The target is the nucleotide triphosphate diphosphatase NUDT15 from Orbiculariae.

Target sequence: MADGSPKVLKKRPGVGVAVLVTNNLYPNCVILGKRKGNVGAGLYQLPGGHLEFGESWEDAAYREVLEETGLQIKNIKYFHAVNSVVKEQNYHYVTVFMKAEIDEQGISEPVNMEPEKCDGWKWVMWDEMPSENSLFWALKDLWKQRMNPFHT

Starting nanobody, numbered sequentially along its chain: QVQLVESGGGLVQAGDSLRLSCAASGLTDSIFFMGWFRQAPGREREFVASIFLSIDKTYGTDSVKGRFAISRDNAKNTMYLQMNSLKPEDTAVYYCAAVRKSPSGDYQLYWGQGTQVTVSS

Backbone model:
């Protein structure tokens, strides 16, 4: 049966993308921002968001980085995925991490395009990441698995 | 290769409307994104509005929300920016941008040459 019921109200995990944006001018750095709002406020995150219906992972990565930071990116590749469950926060997402480079033909520094959702974006060295407990849950899970985007 | 031809810029009075066009040619079946950026003197180029063709979804920044509307004509591979209630702060060079997704999956960014919009008080 290919037609899904419109009354399906069962909880299902969400699917999102998060992007490890790199720049040759800032070796070993990614872009981090501090979340605002109700979910994970005060925790550090990568640019990212929901995978929309019909969207490839690469298209979602490009769109979310552009929408949140104004940056254009290239060489977008799959890096890793995590399944994050935080029951006390009613949070369950599968997050697909994509790695990408800044496109030098675009703007050079991130802009806080959605200031109601984020405090701003900064280049942060991977070896100087904020403490594990200050990372948004998907990024925390990636970090705990020792997945370093700058080591093969 | 993708080529972008902008038109519709000019000098207008505050409160006026203006419609920009961006016509895309070359390899246009592989374009997944088209958008408008602007650059005022002494400022960084900034995002204005876009459409993601793969999901048919549009986006515009807060500063132009409710005043500017992006649309497209799929038959002509042309994107439009309808600018209403123009303000002197909208004065800038407006650039069309497009991103082509190559067969290898690479994203290729193309810029138009820009069109000047000047809004006098």
């Amino acid at each position: 049966m290919a037609d899904g019921s419109p009354k399906v109200l069962k909880k299902r995990p969400g699917v999102g993308v998060a992007v490890l944006v790199t720049n040759n001018l800032y070796p070993n750095c990614v872009i981090l921002g501090k979340r605002k709002g109700n979910v994970g406020a005060g925790l550090y995150q990568l640019p990212g968001g929901h995978l929309e219906f019909g969207e490839s992972w690469e298209d979602a990565a490009y769109r979310e980085v552009l929408e949140e930071t104004g940056l254009q990116i290239k060489n977008i590749k799959y890096f890793h995925a995590v399944n994050s469950v935080v029951k006390e926060q009613n949070y369950h997402y599968v997050t697909v991490f994509m790695k990408a480079e800044i496109d030098e033909q675009g703007i050079s520094e991130p802009v806080n395009m959605e200031p109601e959702k984020c405090d701003g974006w900064k280049w942060v060295m991977w070896d100087e990441m904020p403490s594990e407990n200050s990372l948004f849950w998907a990024l925390k899970d990636l970090w705990k698995q020792r997945m370093n985007p700058f080591h093969t | 290769q993708v080529q972008l031809v902008e038109s519709g810029g000019g000098l207008v009075q505050a409160g006026d409307s203006l419609r920009l066009s961006c016509a895309a040619s070359g390899l246009t079946d592989s374009i997944f994104f088209m958008g408008w950026f602007r650059q005022a003197p002494g400022r960084e180029r900034e995002f204005v509005a876009s459409i993601f063709l793969s999901i048919d979804k549009t986006y515009g920044t807060d500063s132009v929300k409710g005043r500017f509307a992006i649309s497209r004509d799929n038959a002509k591979n042309t994107m439009y920016l309808q600018m209403n209630s123009l303000k002197p702060e909208d004065t800038a060079v407006y650039y069309c941008a497009a991103v082509r997704k190559s067969p290898s999956g690479d994203y290729q960014l193309y810029w138009g040459q820009g069109t000047q919009v000047t809004v006098s008080s």

All structures and binding outcomes here are computer predictions, not measurements.

How do A97H and Y107V together affect the predicted favourability of binding? In the binder's CDR3 loop, Ala97 has no stable target contact, while Tyr107 rests against the target's Glu58, Tyr62 and Ile76 and hydrogen-bonds to the backbone and side chain of its Asp59.

Result: Predicted favourability drops sharply, and the starting design remains the baseline. The variant cannot be placed reliably on the target. Losing tyrosine's ring and hydroxyl is a plausible cause, although the edits are not tested separately.

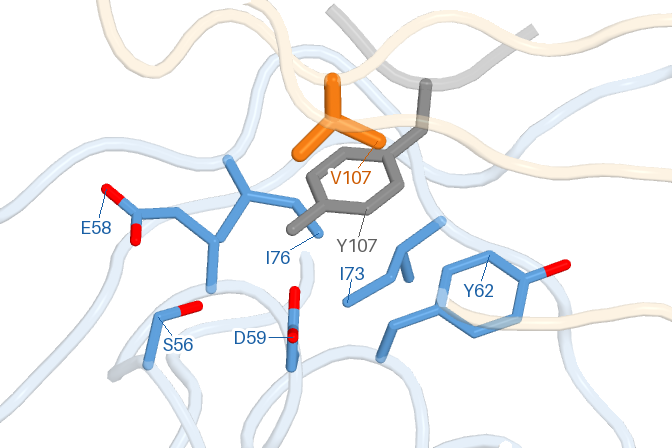
Y107V is shown with the old side chain in gray, the new one in orange, and target residues, including Glu58, Asp59, Tyr62 and Ile76, in blue. Here and below, any dashes link polar atoms that lie close in one sampled model; the text goes by what most predictions agree on, which may be fewer bonds.

Does combining D106T with L109N raise, lower or preserve predicted binding? Both lie in CDR3, where Asp106 only grazes target Asn75 and Leu109 sits against target Gln72, Asp103 and Gln105.

Result: It lowers predicted binding, so neither edit is kept. No dependable bound arrangement emerges, and this pair alone cannot show which edit is responsible.

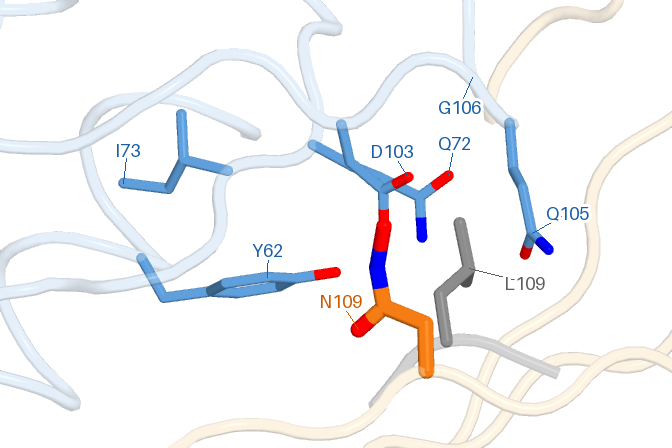
L109N is shown with target Tyr62, Gln72, Asp103 and Gln105.

Is L109N alone expected to make a better or a worse binder? It puts a polar amide in place of the leucine that meets target Gln72, Asp103 and Gln105.

Result: A worse binder is predicted, and the baseline stands. The new contacts are uncertain, but this edit is harmful even without D106T. Leucine may fit against the carbon-bearing parts of these polar neighbours better than asparagine does.

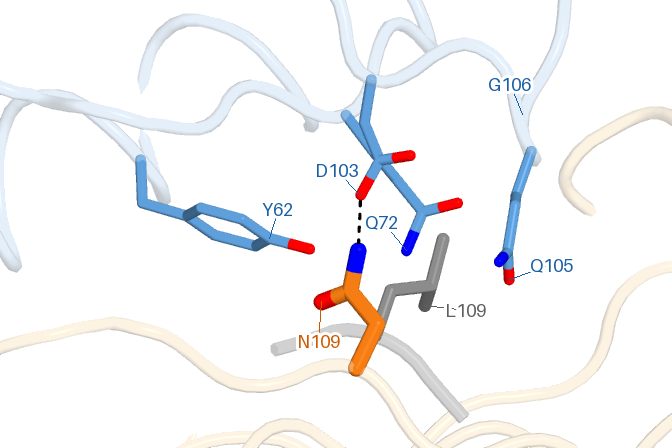
L109N appears among target Tyr62, Gln72, Asp103, Gln105 and Gly106.

Compared with the baseline, does the S102T variant have improved predicted binding? The edit adds a methyl group to CDR3's Ser102, which makes no lasting contact with the target.

Result: Yes, predicted binding improves greatly, and S102T joins the baseline. Thr102 has no lasting contact either, but binder Tyr59 gains a hydrogen bond to target Glu114, and binder Thr61 settles against target Met113. The branched threonine may restrict the loop and adjust how the nanobody sits, so the benefit is probably indirect.

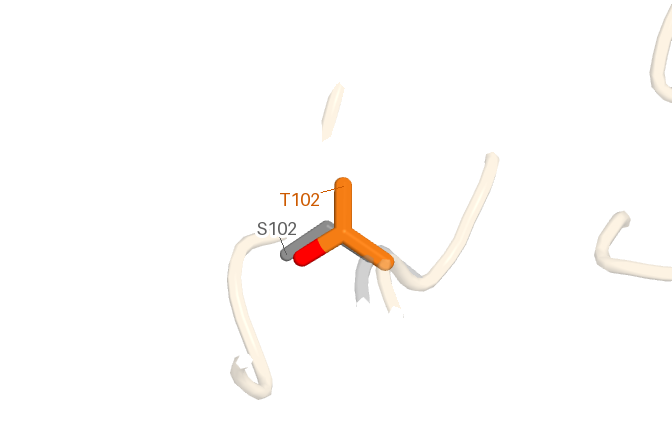
S102T is shown with no target residue near enough to be drawn.

Will D106E let the modelled binder engage the target more strongly? It keeps the negative charge but lengthens Asp106, the CDR3 residue that brushes target Asn75.

Result: No, predicted engagement is much weaker, and the edit is dropped. Glu106 finds no stable partner, and the hydrogen bond from binder Ser54 to target Asp59 disappears. Such a large effect from a marginal contact suggests that aspartate helps shape the loop.

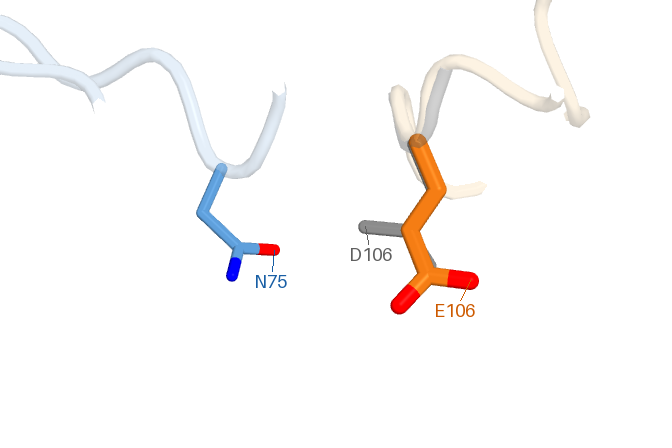
D106E is shown beside target Asn75.

How does D106S affect the predicted favourability of binding? Here the same aspartate, at the edge of target Asn75, becomes a small, neutral serine.

Result: Predicted favourability falls steeply, so Asp106 stays. The variant has no reliable placement from which to read contacts. Since neither a longer acid nor a smaller polar residue substitutes, the loop may depend on both aspartate's length and its charge.

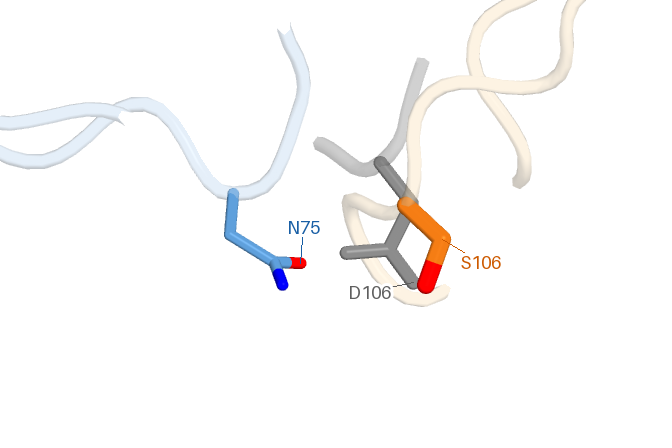
D106S is overlaid on the earlier design's pose, beside target Asn75.

Does K57R raise, lower or preserve predicted binding? In the baseline, Lys57 of CDR2 forms a salt bridge with target Glu67 and lies near the like charge of target Arg63.

Result: It raises predicted binding and is carried forward. Arg57 keeps the salt bridge and now also lies against target Arg63, although both are positive. Flat guanidinium groups can stack when nearby acids offset their charge, which may explain the gain.

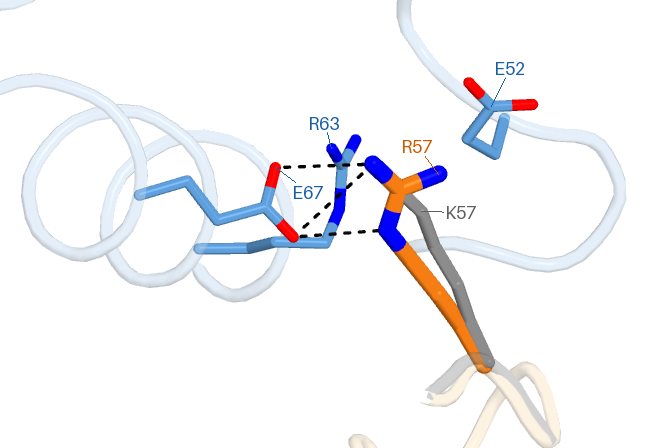
K57R is shown with target Glu52, Arg63 and Glu67.

Are Y59H and V99T together expected to make a better or a worse binder? CDR2's Tyr59 rests on target Glu67 and hydrogen-bonds to that residue's backbone and to target Glu114. CDR3's Val99 touches target Tyr62.

Result: A better binder is predicted, and both edits enter the baseline. His59 still meets target Glu67 but lacks the tyrosine's hydrogen bonds. Thr99 keeps the contact with target Tyr62 and adds a hydrogen bond to it. Elsewhere, binder Phe52 gains contact with target Tyr62 and Leu66, and binder Leu109 with target Asp103, while binder Ser54 loses its bond to target Asp59. Threonine's hydroxyl on a valine-sized frame plausibly helps, but neither edit can be credited alone.

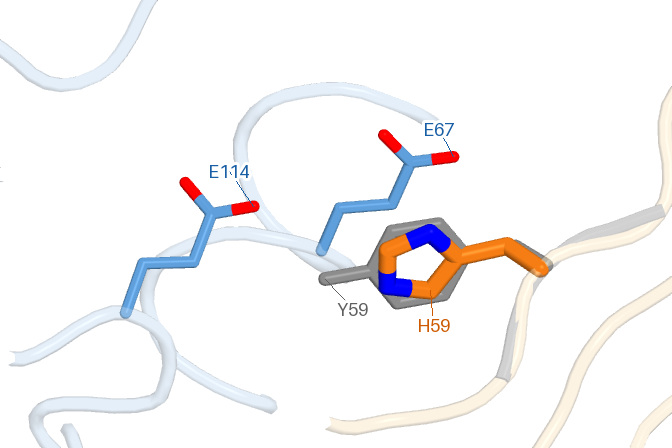
Y59H is shown with target Glu67 and Glu114.

Compared with the baseline, does the Y107E variant have improved predicted binding? An acid replaces the CDR3 tyrosine that nestles among target Glu58, Tyr62 and Ile76 and hydrogen-bonds to target Asp59.

Result: No, predicted binding declines sharply, and Tyr107 is retained. The model finds no convincing complex. The likely reasons are the missing ring and a new negative charge facing the target's Glu58 and Asp59.

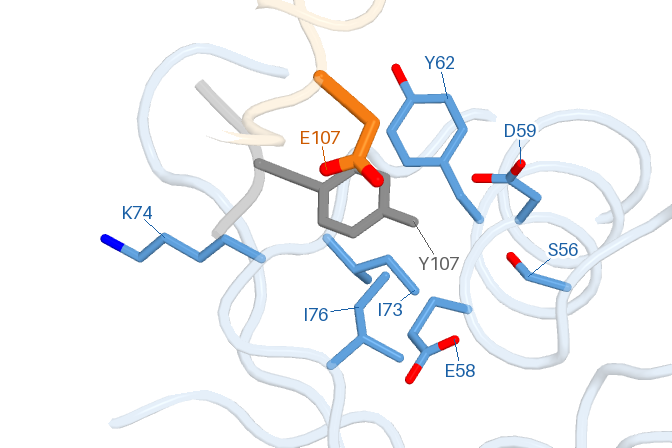
Y107E is shown with target Glu58, Asp59, Tyr62 and Ile76.

Will F32L let the modelled binder engage the target more strongly? Phe32, in CDR1, lays its ring against target Asp59 and Tyr62.

Result: No, it is predicted to engage about as strongly, and the baseline is unchanged. Leu32 touches the same residues, and binder Lys101 gains a hydrogen bond to target Ser56. An aromatic ring appears to be optional here.

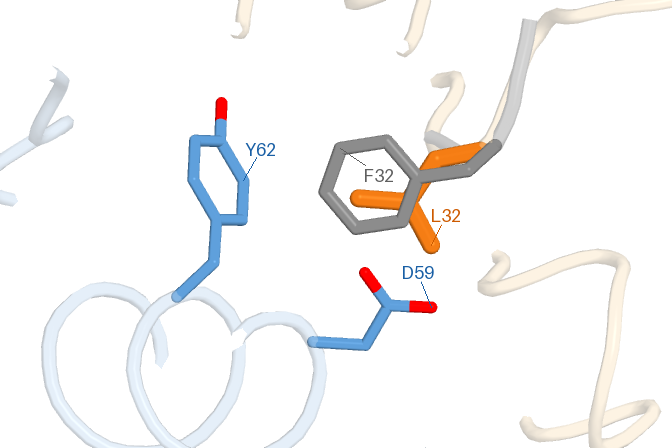
F32L is shown beside target Asp59 and Tyr62.

How do F32Y and Y107H together affect the predicted favourability of binding? Binder Phe32, against target Asp59 and Tyr62, gains a hydroxyl. Binder Tyr107, which contacts target Glu58, Asp59, Tyr62 and Ile76, changes to a smaller ring.

Result: Predicted favourability goes far down, and both edits are discarded. Tyr32 keeps the phenylalanine's contacts, whereas His107 touches only target Ile76 and makes no hydrogen bond to target Asp59. This points to histidine's shorter reach as the cause, although no variant isolates it.

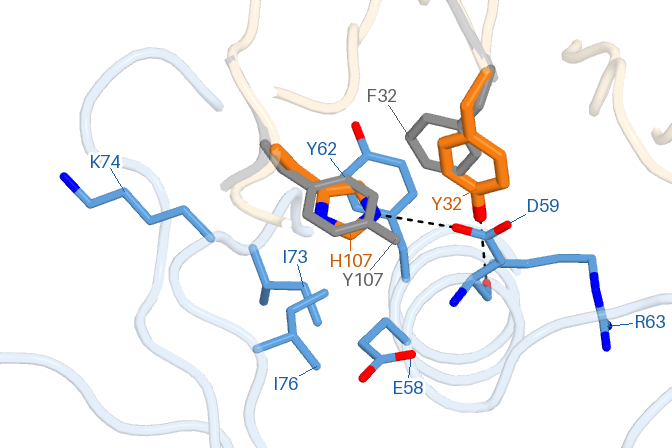
Y107H and F32Y are shown with target Glu58, Asp59, Tyr62, Arg63 and Ile76.

Does L109K raise, lower or preserve predicted binding? It places a positive charge where CDR3's leucine lies against target Gln72, Asp103 and Gln105.

Result: It greatly lowers predicted binding, so Leu109 stays. Lys109 touches and hydrogen-bonds to target Gln72 and forms a salt bridge with target Asp103, while binder Ile55 gains contact with target Arg63. However, binder Phe52 loses contact with target Leu66, and binder Trp111 loses its hydrogen bond to the backbone of target Gln105. The new polar bonds may not repay these losses and the cost of stripping water from lysine.

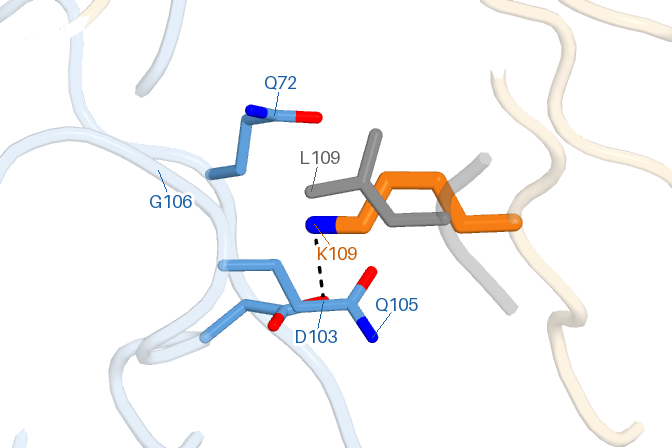
L109K is shown with target Gln72, Asp103, Gln105 and Gly106.

On the current baseline, is L109N expected to make a better or a worse binder? Binder Leu109 still meets target Gln72, Asp103 and Gln105, as it does in the starting design.

Result: A much worse binder is predicted, and the edit is again set aside. Asn109 hydrogen-bonds to target Tyr62 and Asp103, but leucine's packing is gone, and binder Phe52 and Trp111 suffer the same losses as with lysine. Leucine's nonpolar shape probably helps seat the surrounding interface.

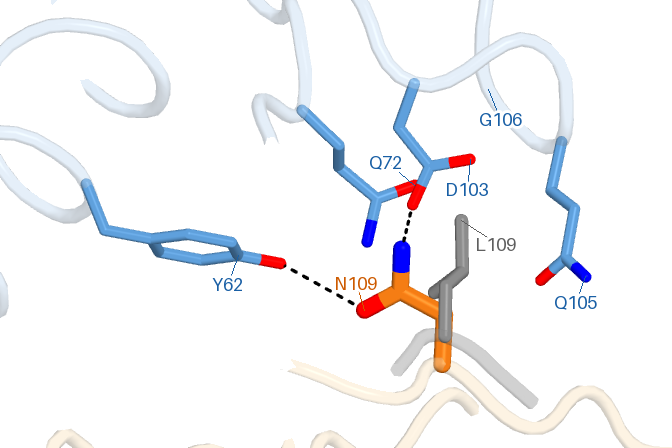
L109N is drawn near target Tyr62, Gln72, Asp103 and Gln105.

Compared with the baseline, does the F32I variant have improved predicted binding? A branched aliphatic side chain replaces the CDR1 ring that rests on target Asp59 and Tyr62.

Result: No, predicted binding is on a par, and Phe32 remains. Ile32 only skims those residues, while binder Ile55 gains contact with target Arg63. Together with F32L, this suggests that close packing at position 32 contributes little.

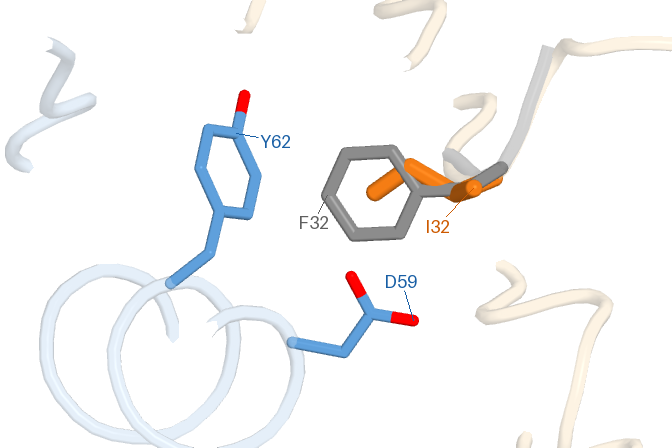
F32I is shown beside target Asp59 and Tyr62.

Will T99W let the modelled binder engage the target more strongly? CDR3's Thr99 both touches and hydrogen-bonds to target Tyr62.

Result: No, it is predicted to engage far less strongly, and Thr99 is kept. No trustworthy bound arrangement is found. Tryptophan is probably too bulky for a site that accommodates valine and threonine.

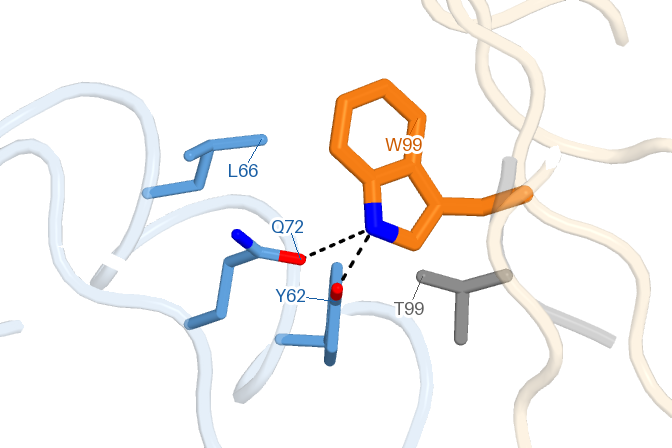
T99W is shown with target Tyr62, Leu66 and Gln72.

The best design overall carries K57R, Y59H, V99T and S102T. It is predicted to bind far better than the start, and its interface is modelled with confidence.

Final sequence: QVQLVESGGGLVQAGDSLRLSCAASGLTDSIFFMGWFRQAPGREREFVASIFLSIDRTHGTDSVKGRFAISRDNAKNTMYLQMNSLKPEDTAVYYCAATRKTPSGDYQLYWGQGTQVTVSS

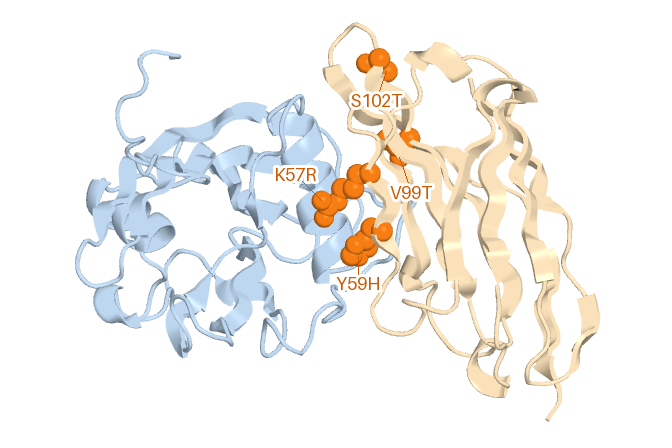
The whole final complex shows the target in pale blue and the binder in pale orange, with the side chains changed by K57R, Y59H, V99T and S102T as orange spheres.

The predictions favour a binder that covers the target helix running from Glu58 to Glu67. In CDR3, they favour tyrosine at 107 for its ring and hydrogen bonds, nonpolar leucine at 109, and a compact residue at 99 against target Tyr62. Threonine is preferred at 99, at least when paired with histidine at binder position 59. In CDR2, arginine at 57 suits the target's mixed patch of Glu52, Arg63 and Glu67. Binder Thr102 and Asp106 are favoured despite little or no direct contact, perhaps because they shape the loop, while position 32 accepts phenylalanine, leucine or isoleucine.

The predictions argue against smaller or acidic residues at binder position 107, great bulk at 99, and replacing Asp106. They also disfavour polar or charged residues at 109, even when these make new hydrogen bonds or a salt bridge.